The binder covered a largely hydrophobic face of β-strands, together with adjoining loops and part of a helix, on a DUF503 domain-containing protein from a Poribacteria bacterium. All structures and binding effects described here were computed, not measured.

Target sequence: MGPLPTVAYFHKGCGCESHPQLTDTFMHIGVCKIRLRIPESHSLKAKRRVVKSLIARLKNRFNIAIAEVEALEAHQFAILAAVSVSNDAVHLNKIISHLITFVETNVEAELVDYETEFFF

Starting binder sequence: QRIRNRRPATPEERRRLVRGRLLGLAQKLPNEEKVRIIDALVDFRQRSKDPADRAFAEELIFEIAGLLQ

Modelled complex:
């Protein structure tokens, strides 16, 4: 029993829906690719130390899987991938949004950009 | 920021897209992170009321566990 998209979006609650209960939930997947620059890093070991610290803090705060996935040999650049699975789309959006905010406030690593993919 | 908003034509197409993306990412992750994804899929399965989604979660768990070193 799939919900109809247009019926499910009565934004103003105009009384057209007396009780819109969606008891079925879909697997929602959020993927975030994060590009970082570490301007004070002057070696691969220095970069990896900064990245490892950031990843540890992110995993302590958020229920996500995350690791460095590209640019592994770059001394001042890192690309991380994060993934989260949920049956609650609002929760998933909040996790990704808060993750990005945390990265933006990190002093040692500069957020260059990010890309987010959602599968609902 | 870029948001991909593709709407698969069928639930089966959606499952293929999710499977491909999730397995592709899992292969690049260390075992600890693969386990974190597995744990999230177990939690999803426990919360889901849809038998097809529960079965899909089980399939993904098995496949990701097969990637563990």
């Amino acid at each position: 029993m799939g919900p109809l998209p247009t019926v499910a979006y009565f934004h103003k609650g105009c009384g057209c829906e007396s009780h819109p209960q969606l008891t079925d939930t879909f697997m929602h997947i959020g993927v975030c690719k994060i590009r970082l620059r570490i301007p004070e890093s002057h070696s691969l070991k220095a970069k990896r130390r900064v990245v490892k610290s950031l990843i540890a803090r992110l995993k302590n705060r958020f229920n996500i899987a995350i690791a460095e996935v590209e640019a592994l040999e770059a001394h001042q650049f890192a690309i991380l991938a994060a993934v989260s699975v949920s049956n609650d789309a609002v929760h998933l959006n909040k996790i990704i949004s808060h993750l990005i905010t945390f990265v933006e406030t990190n002093v040692e690593a500069e957020l260059v950009d990010y890309e987010t993919e959602f599968f609902f | 920021q870029r948001i991909r908003n593709r709407r698969p034509a069928t639930p089966e197409e959606r499952r293929r897209l999710v499977r491909g993306r999730l397995l592709g990412l899992a292969q690049k992750l260390p075992n600890e992170e693969k386990v974190r994804i597995i744990d999230a899929l177990v939690d999803f399965r426990q919360r889901s009321k849809d038998p097809a989604d529960r079965a899909f979660a089980e399939e993904l768990i098995f496949e990701i566990a097969g990637l563990l070193q």

The 69-residue minibinder had a short N-terminal strand and three helices. Each round tested a binder mutation against the best design so far.

Round 1 tested D53E in the third helix, where the aspartate only grazed the target loop at T25, F26 and M27. The mutation was predicted to be very helpful and was carried forward. The glutamate lay against target F26 and hydrogen-bonded to the backbone of M27, while binder P11 and R14 also gained contact with F26. The extra methylene probably let the carboxylate reach a backbone partner that aspartate could not hold.

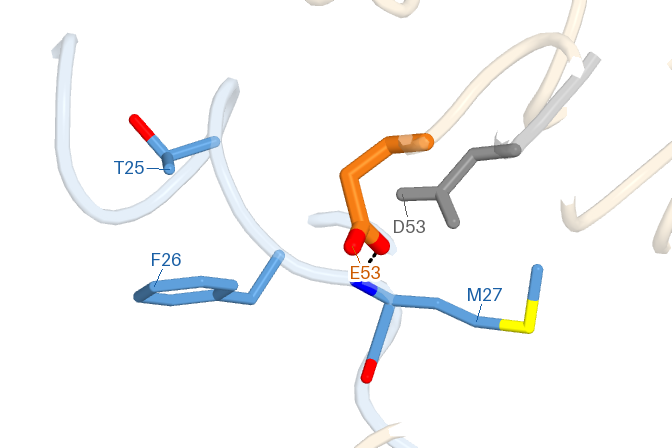
D53E is shown beside target T25, F26 and M27, with the old side chain gray, the new one orange and target residues blue. Throughout, dashed lines are the polar contacts of just the one model drawn; the text goes by what most predictions agree on, which may be fewer bonds.

In round 2, I3F replaced a strand isoleucine that made only glancing contact with target L4 and T6. The change was predicted to be harmless but no improvement, and it was not kept. The phenylalanine found no stable partner, so its larger surface apparently went unused.

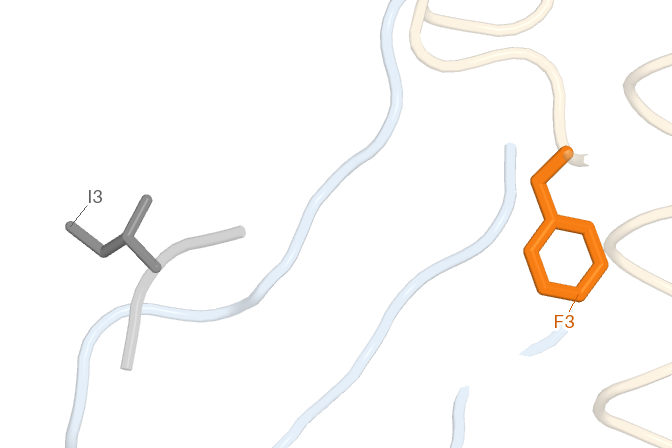
I3F is shown with the old binder superimposed on the new pose and no target residue near enough to draw.

Round 3 introduced R6Y further along the strand, where the arginine had brushed target V7 and F119. Predicted to be helpful, it joined D53E in the best design so far. The pose shifted, and the tyrosine rested against target E117 and F119, hydrogen-bonded to E117 and paired its backbone with F118 and F120. Binder R4 gained a backbone bond to target F118, and binder I3 settled against target T116 and F118. Tyrosine favors strands and combines a ring with a polar tip, which likely helped the binder extend the target's sheet.

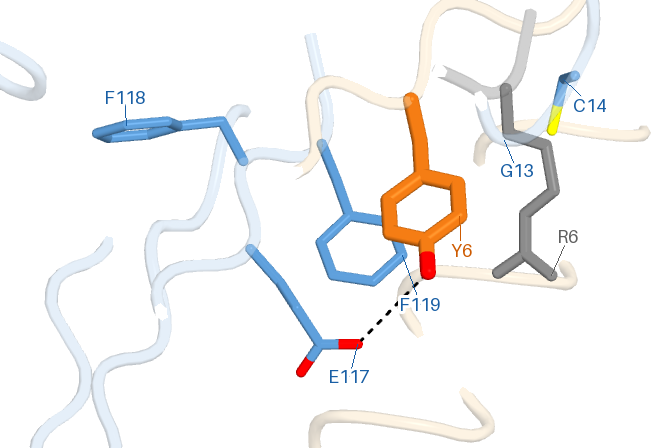
R6Y is shown near target E117, F118 and F119, with the old binder superimposed on the new pose.

Round 4 made Q1M at the N-terminus, where glutamine touched target Y114 and formed a backbone hydrogen bond with D113. The prediction was a harmless change without gain, so Q1 stayed. Methionine preserved both interactions, suggesting that neither needed the side-chain amide.

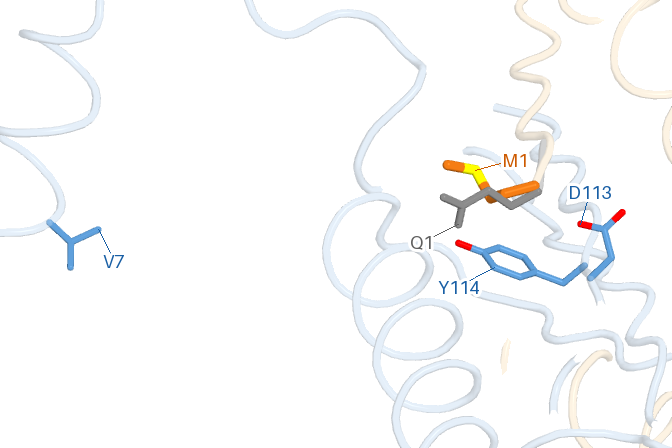
Q1M is shown with target V7, D113 and Y114.

The mutation in round 5 was L17H, at a first-helix leucine lying against target F119. It was predicted to be harmful and was dropped. Histidine still reached F119, but binder Q1 and R2 lost their backbone bonds to target D113 and Y114, respectively. A polar ring may suit this hydrophobic contact less well, although the link to the distant strand changes was unclear.

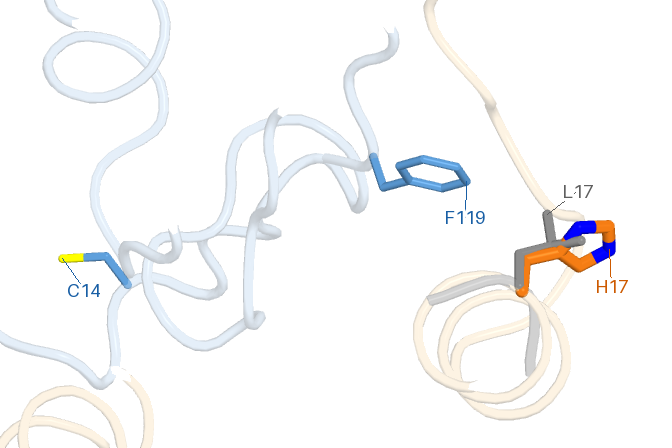
L17H is shown with target C14 and F119.

Round 6 reversed a charge in the second helix with E33K. The glutamate had formed a salt bridge with target K59, hydrogen-bonded to the backbone of I66 and touched A65. This mutation was predicted to be very harmful and was rejected. The lysine contacted target I66 and A67 but made neither polar bond, and its positive charge sat near K59. Replacing attraction with repulsion probably drove the decline, which came with lost hydrophobic contacts at binder L25, P30 and I37.

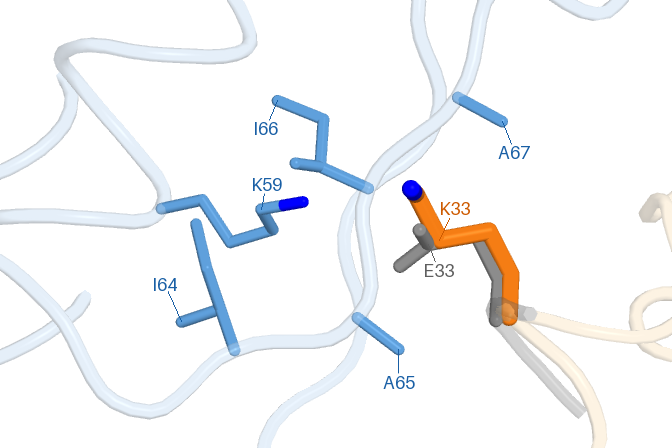
E33K is shown with target K59, A65, I66 and A67.

With Q1I, round 7 returned to the glutamine beside target D113 and Y114. Isoleucine was predicted to be harmless, with no advantage, and was not adopted. It kept the same contacts, again implying little side-chain preference here. Binder I3 lost touch with target T116 at no evident cost.

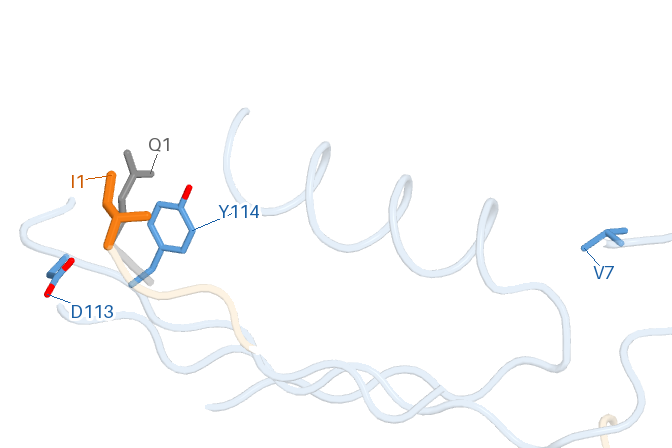
Q1I is shown with target V7, D113 and Y114.

In round 8, R21L replaced a first-helix arginine that lay across target V31, E117 and F119 and formed a salt bridge with E117. The mutation was predicted to be strongly harmful, and R21 remained. Leucine kept the V31 and F119 contacts but lost E117, the pose shifted, and binder Y6 also lost its hydrogen bond to that glutamate. Arginine probably fitted because it offered both an aliphatic stem for the hydrophobic residues and a positive tip for the acid.

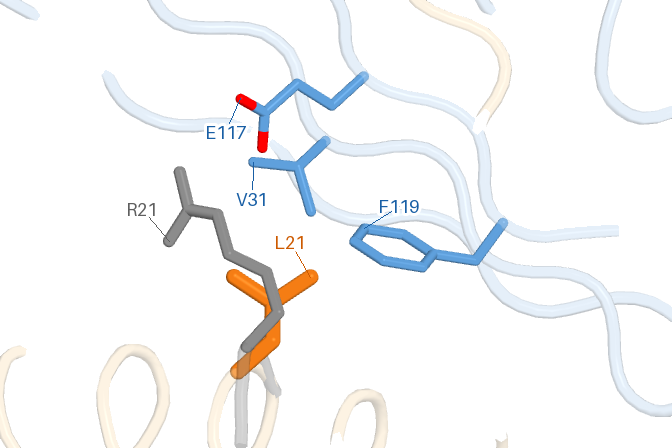
R21L is shown with target V31, E117 and F119.

Round 9 tested R14V in the same helix, where arginine touched target F26 and F120 and hydrogen-bonded to the backbone of M27. The predicted effect was very harmful, and the mutation was discarded. Valine retained only F120, a contact that binder R7 lost. The short, branched side chain presumably could not span the two target loops, and it is also less favorable in a helix.

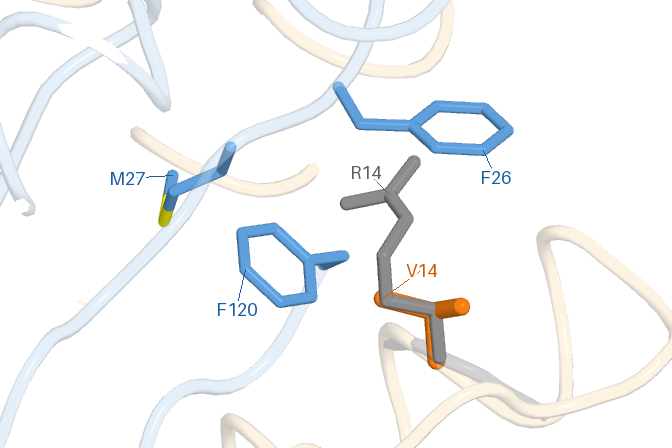
R14V is shown with target F26, M27 and F120.

Round 10 applied L29M to a binder loop residue that skimmed target A67 and V69. It was predicted to be harmless but no better, so leucine was retained. Methionine reached target A65, A67 and A81, and binder L22 and K28 gained contacts as well. These additions did not explain the unchanged outcome.

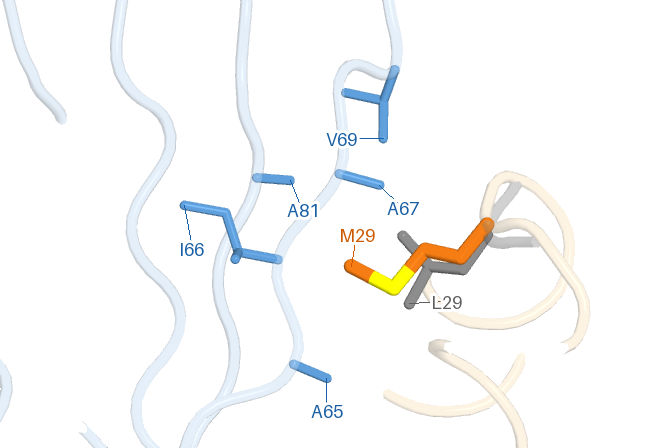
L29M is shown with target A65, A67, V69 and A81.

In round 11, R47N altered a second-helix arginine that only just reached target N87. The mutation was predicted to be neutral and was set aside. Asparagine made equally marginal contact, suggesting that this peripheral position contributed little.

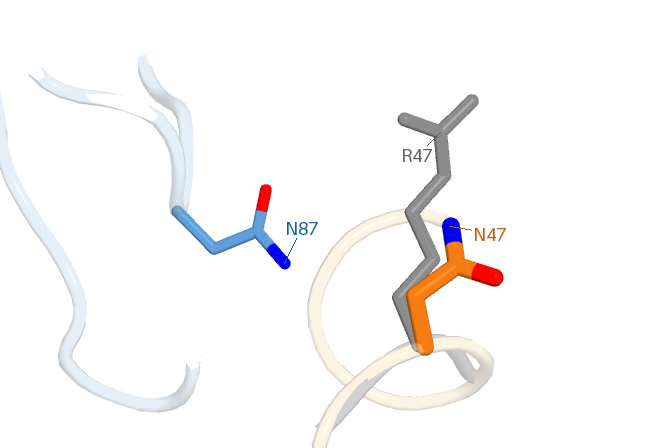
R47N is shown with target N87.

Round 12 placed V18W in the first helix, where valine nestled against target I29 and F119. Tryptophan was predicted to be highly harmful and was not kept. It contacted target M27, H28 and I29 and hydrogen-bonded to the M27 backbone, but the pose shifted and both it and binder L17 lacked contact with target F119. The indole was probably too large for the site, making new contacts at the expense of the existing fit.

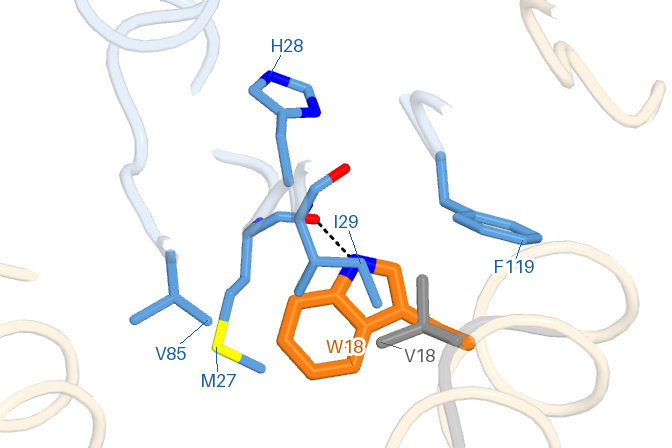
V18W is shown with target M27, H28, I29 and F119.

The round 13 mutation, R36A, shortened a second-helix arginine that hydrogen-bonded to the backbone of target I64 and lay against the like-charged K59. Predicted to be harmless without being helpful, it was not carried forward. Alanine touched target A65, while binder E32 lost its salt bridge to target K59 and binder R14 its bond to target M27. Relief of charge repulsion may have offset the losses.

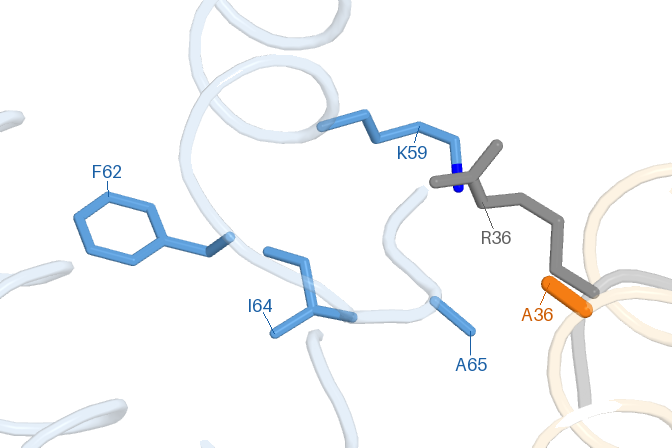
R36A is shown with target K59, F62, I64 and A65.

Round 14 added a hydroxyl through F44Y, at a second-helix ring that contacted target F26, M27 and N87. The change was predicted to be neutral, and F44 stayed. Tyrosine kept those contacts, reached target S86 and hydrogen-bonded to the M27 backbone, while binder R14 lost its own bond there. One hydrogen bond may simply have replaced another.

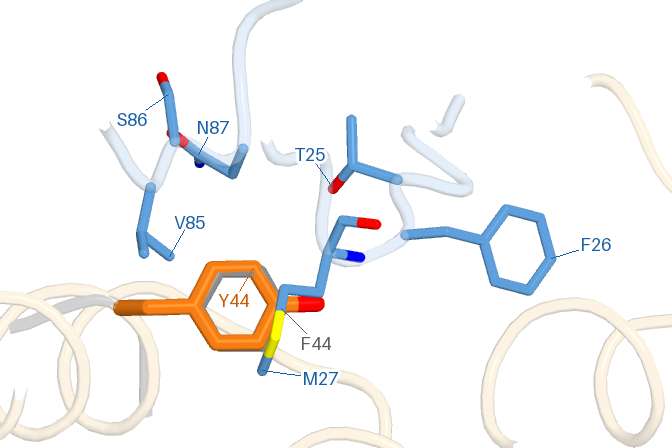
F44Y is shown with target F26, M27, S86 and N87.

In round 15, I37F enlarged a second-helix residue seated on target A65 and V83. The mutation was predicted to be harmful and was rejected. Phenylalanine contacted target V83 and V85 but left A65, and binder A40 lost V85. The ring likely crowded a close fit between helix and sheet.

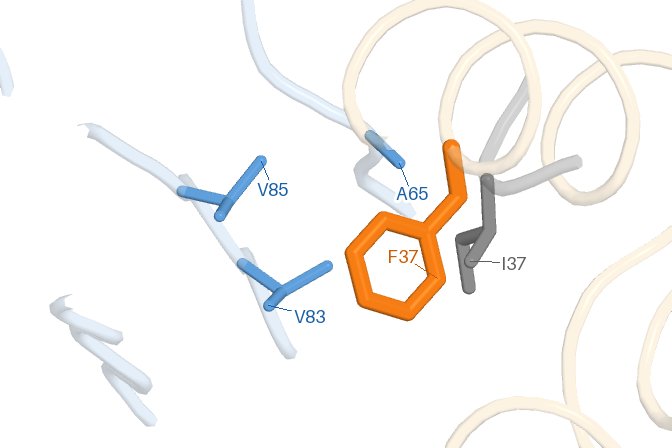
I37F is shown with target A65, V83 and V85.

Round 16 tested I3K at the strand isoleucine, which now rested on target T116 and F118. Lysine was predicted to be harmless but brought no gain, and it was not adopted. It kept F118 and exchanged the T116 contact for a hydrogen bond to target N93, apparently an even trade.

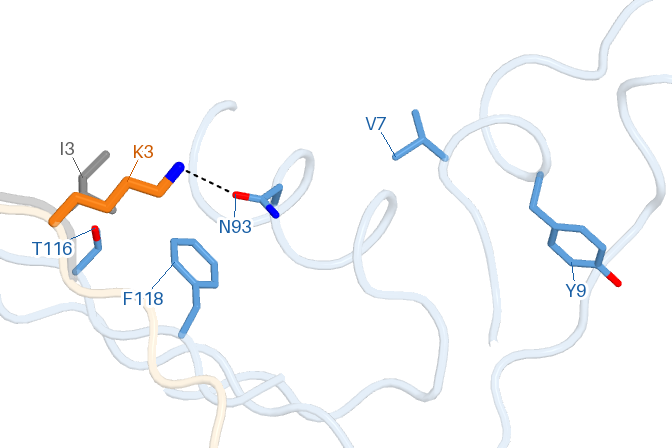
I3K is shown with target N93, T116 and F118.

Round 17 made A26S at a first-helix alanine with no lasting target contact. The predicted effect was neutral, and alanine was retained. Serine likewise stayed clear of the target, which probably explained the indifference.

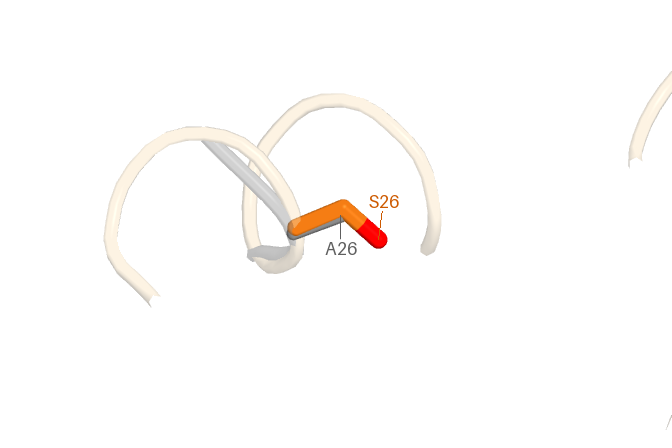
A26S is shown with no target residue near enough to draw.

The best design overall was D53E/R6Y, predicted to bind far better than the starting design and modelled with a confident interface.

Final binder sequence: QRIRNYRPATPEERRRLVRGRLLGLAQKLPNEEKVRIIDALVDFRQRSKDPAERAFAEELIFEIAGLLQ

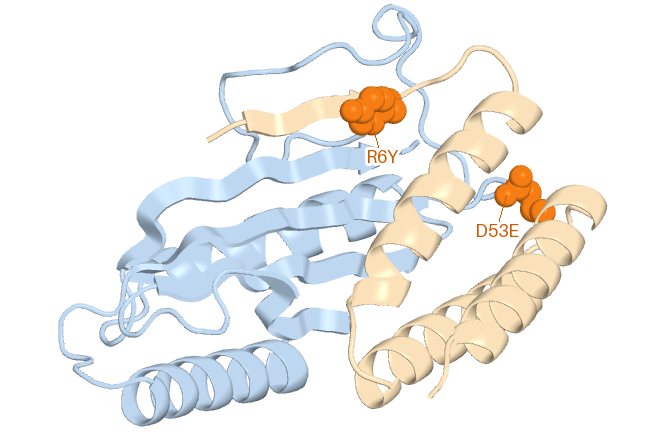
The final complex is shown with the target pale blue, the binder pale orange and the mutated side chains as orange spheres.

Taken together, the predictions favored a binder that paired a strand with the target's sheet edge from Y114 to F120, with tyrosine at position 6 and a long, positive side chain at position 21 both engaging target E117. At the target's F26–M27 loop, they favored the reach of binder E53 and R14, alongside either phenylalanine or tyrosine at position 44. Target K59 and the I66 backbone were better matched by an acid at binder position 33. The hydrophobic face, including target I29, A65, V83 and F119, suited the modest aliphatic side chains of binder L17, V18 and I37.

The predictions disfavored large rings at binder positions 18 and 37, histidine at 17, a positive charge at 33, and shorter hydrophobic replacements for R14 and R21. Binder positions 1, 3, 26, 29, 36 and 47 tolerated the substitutions tried, and added contacts alone did not reliably improve predicted binding.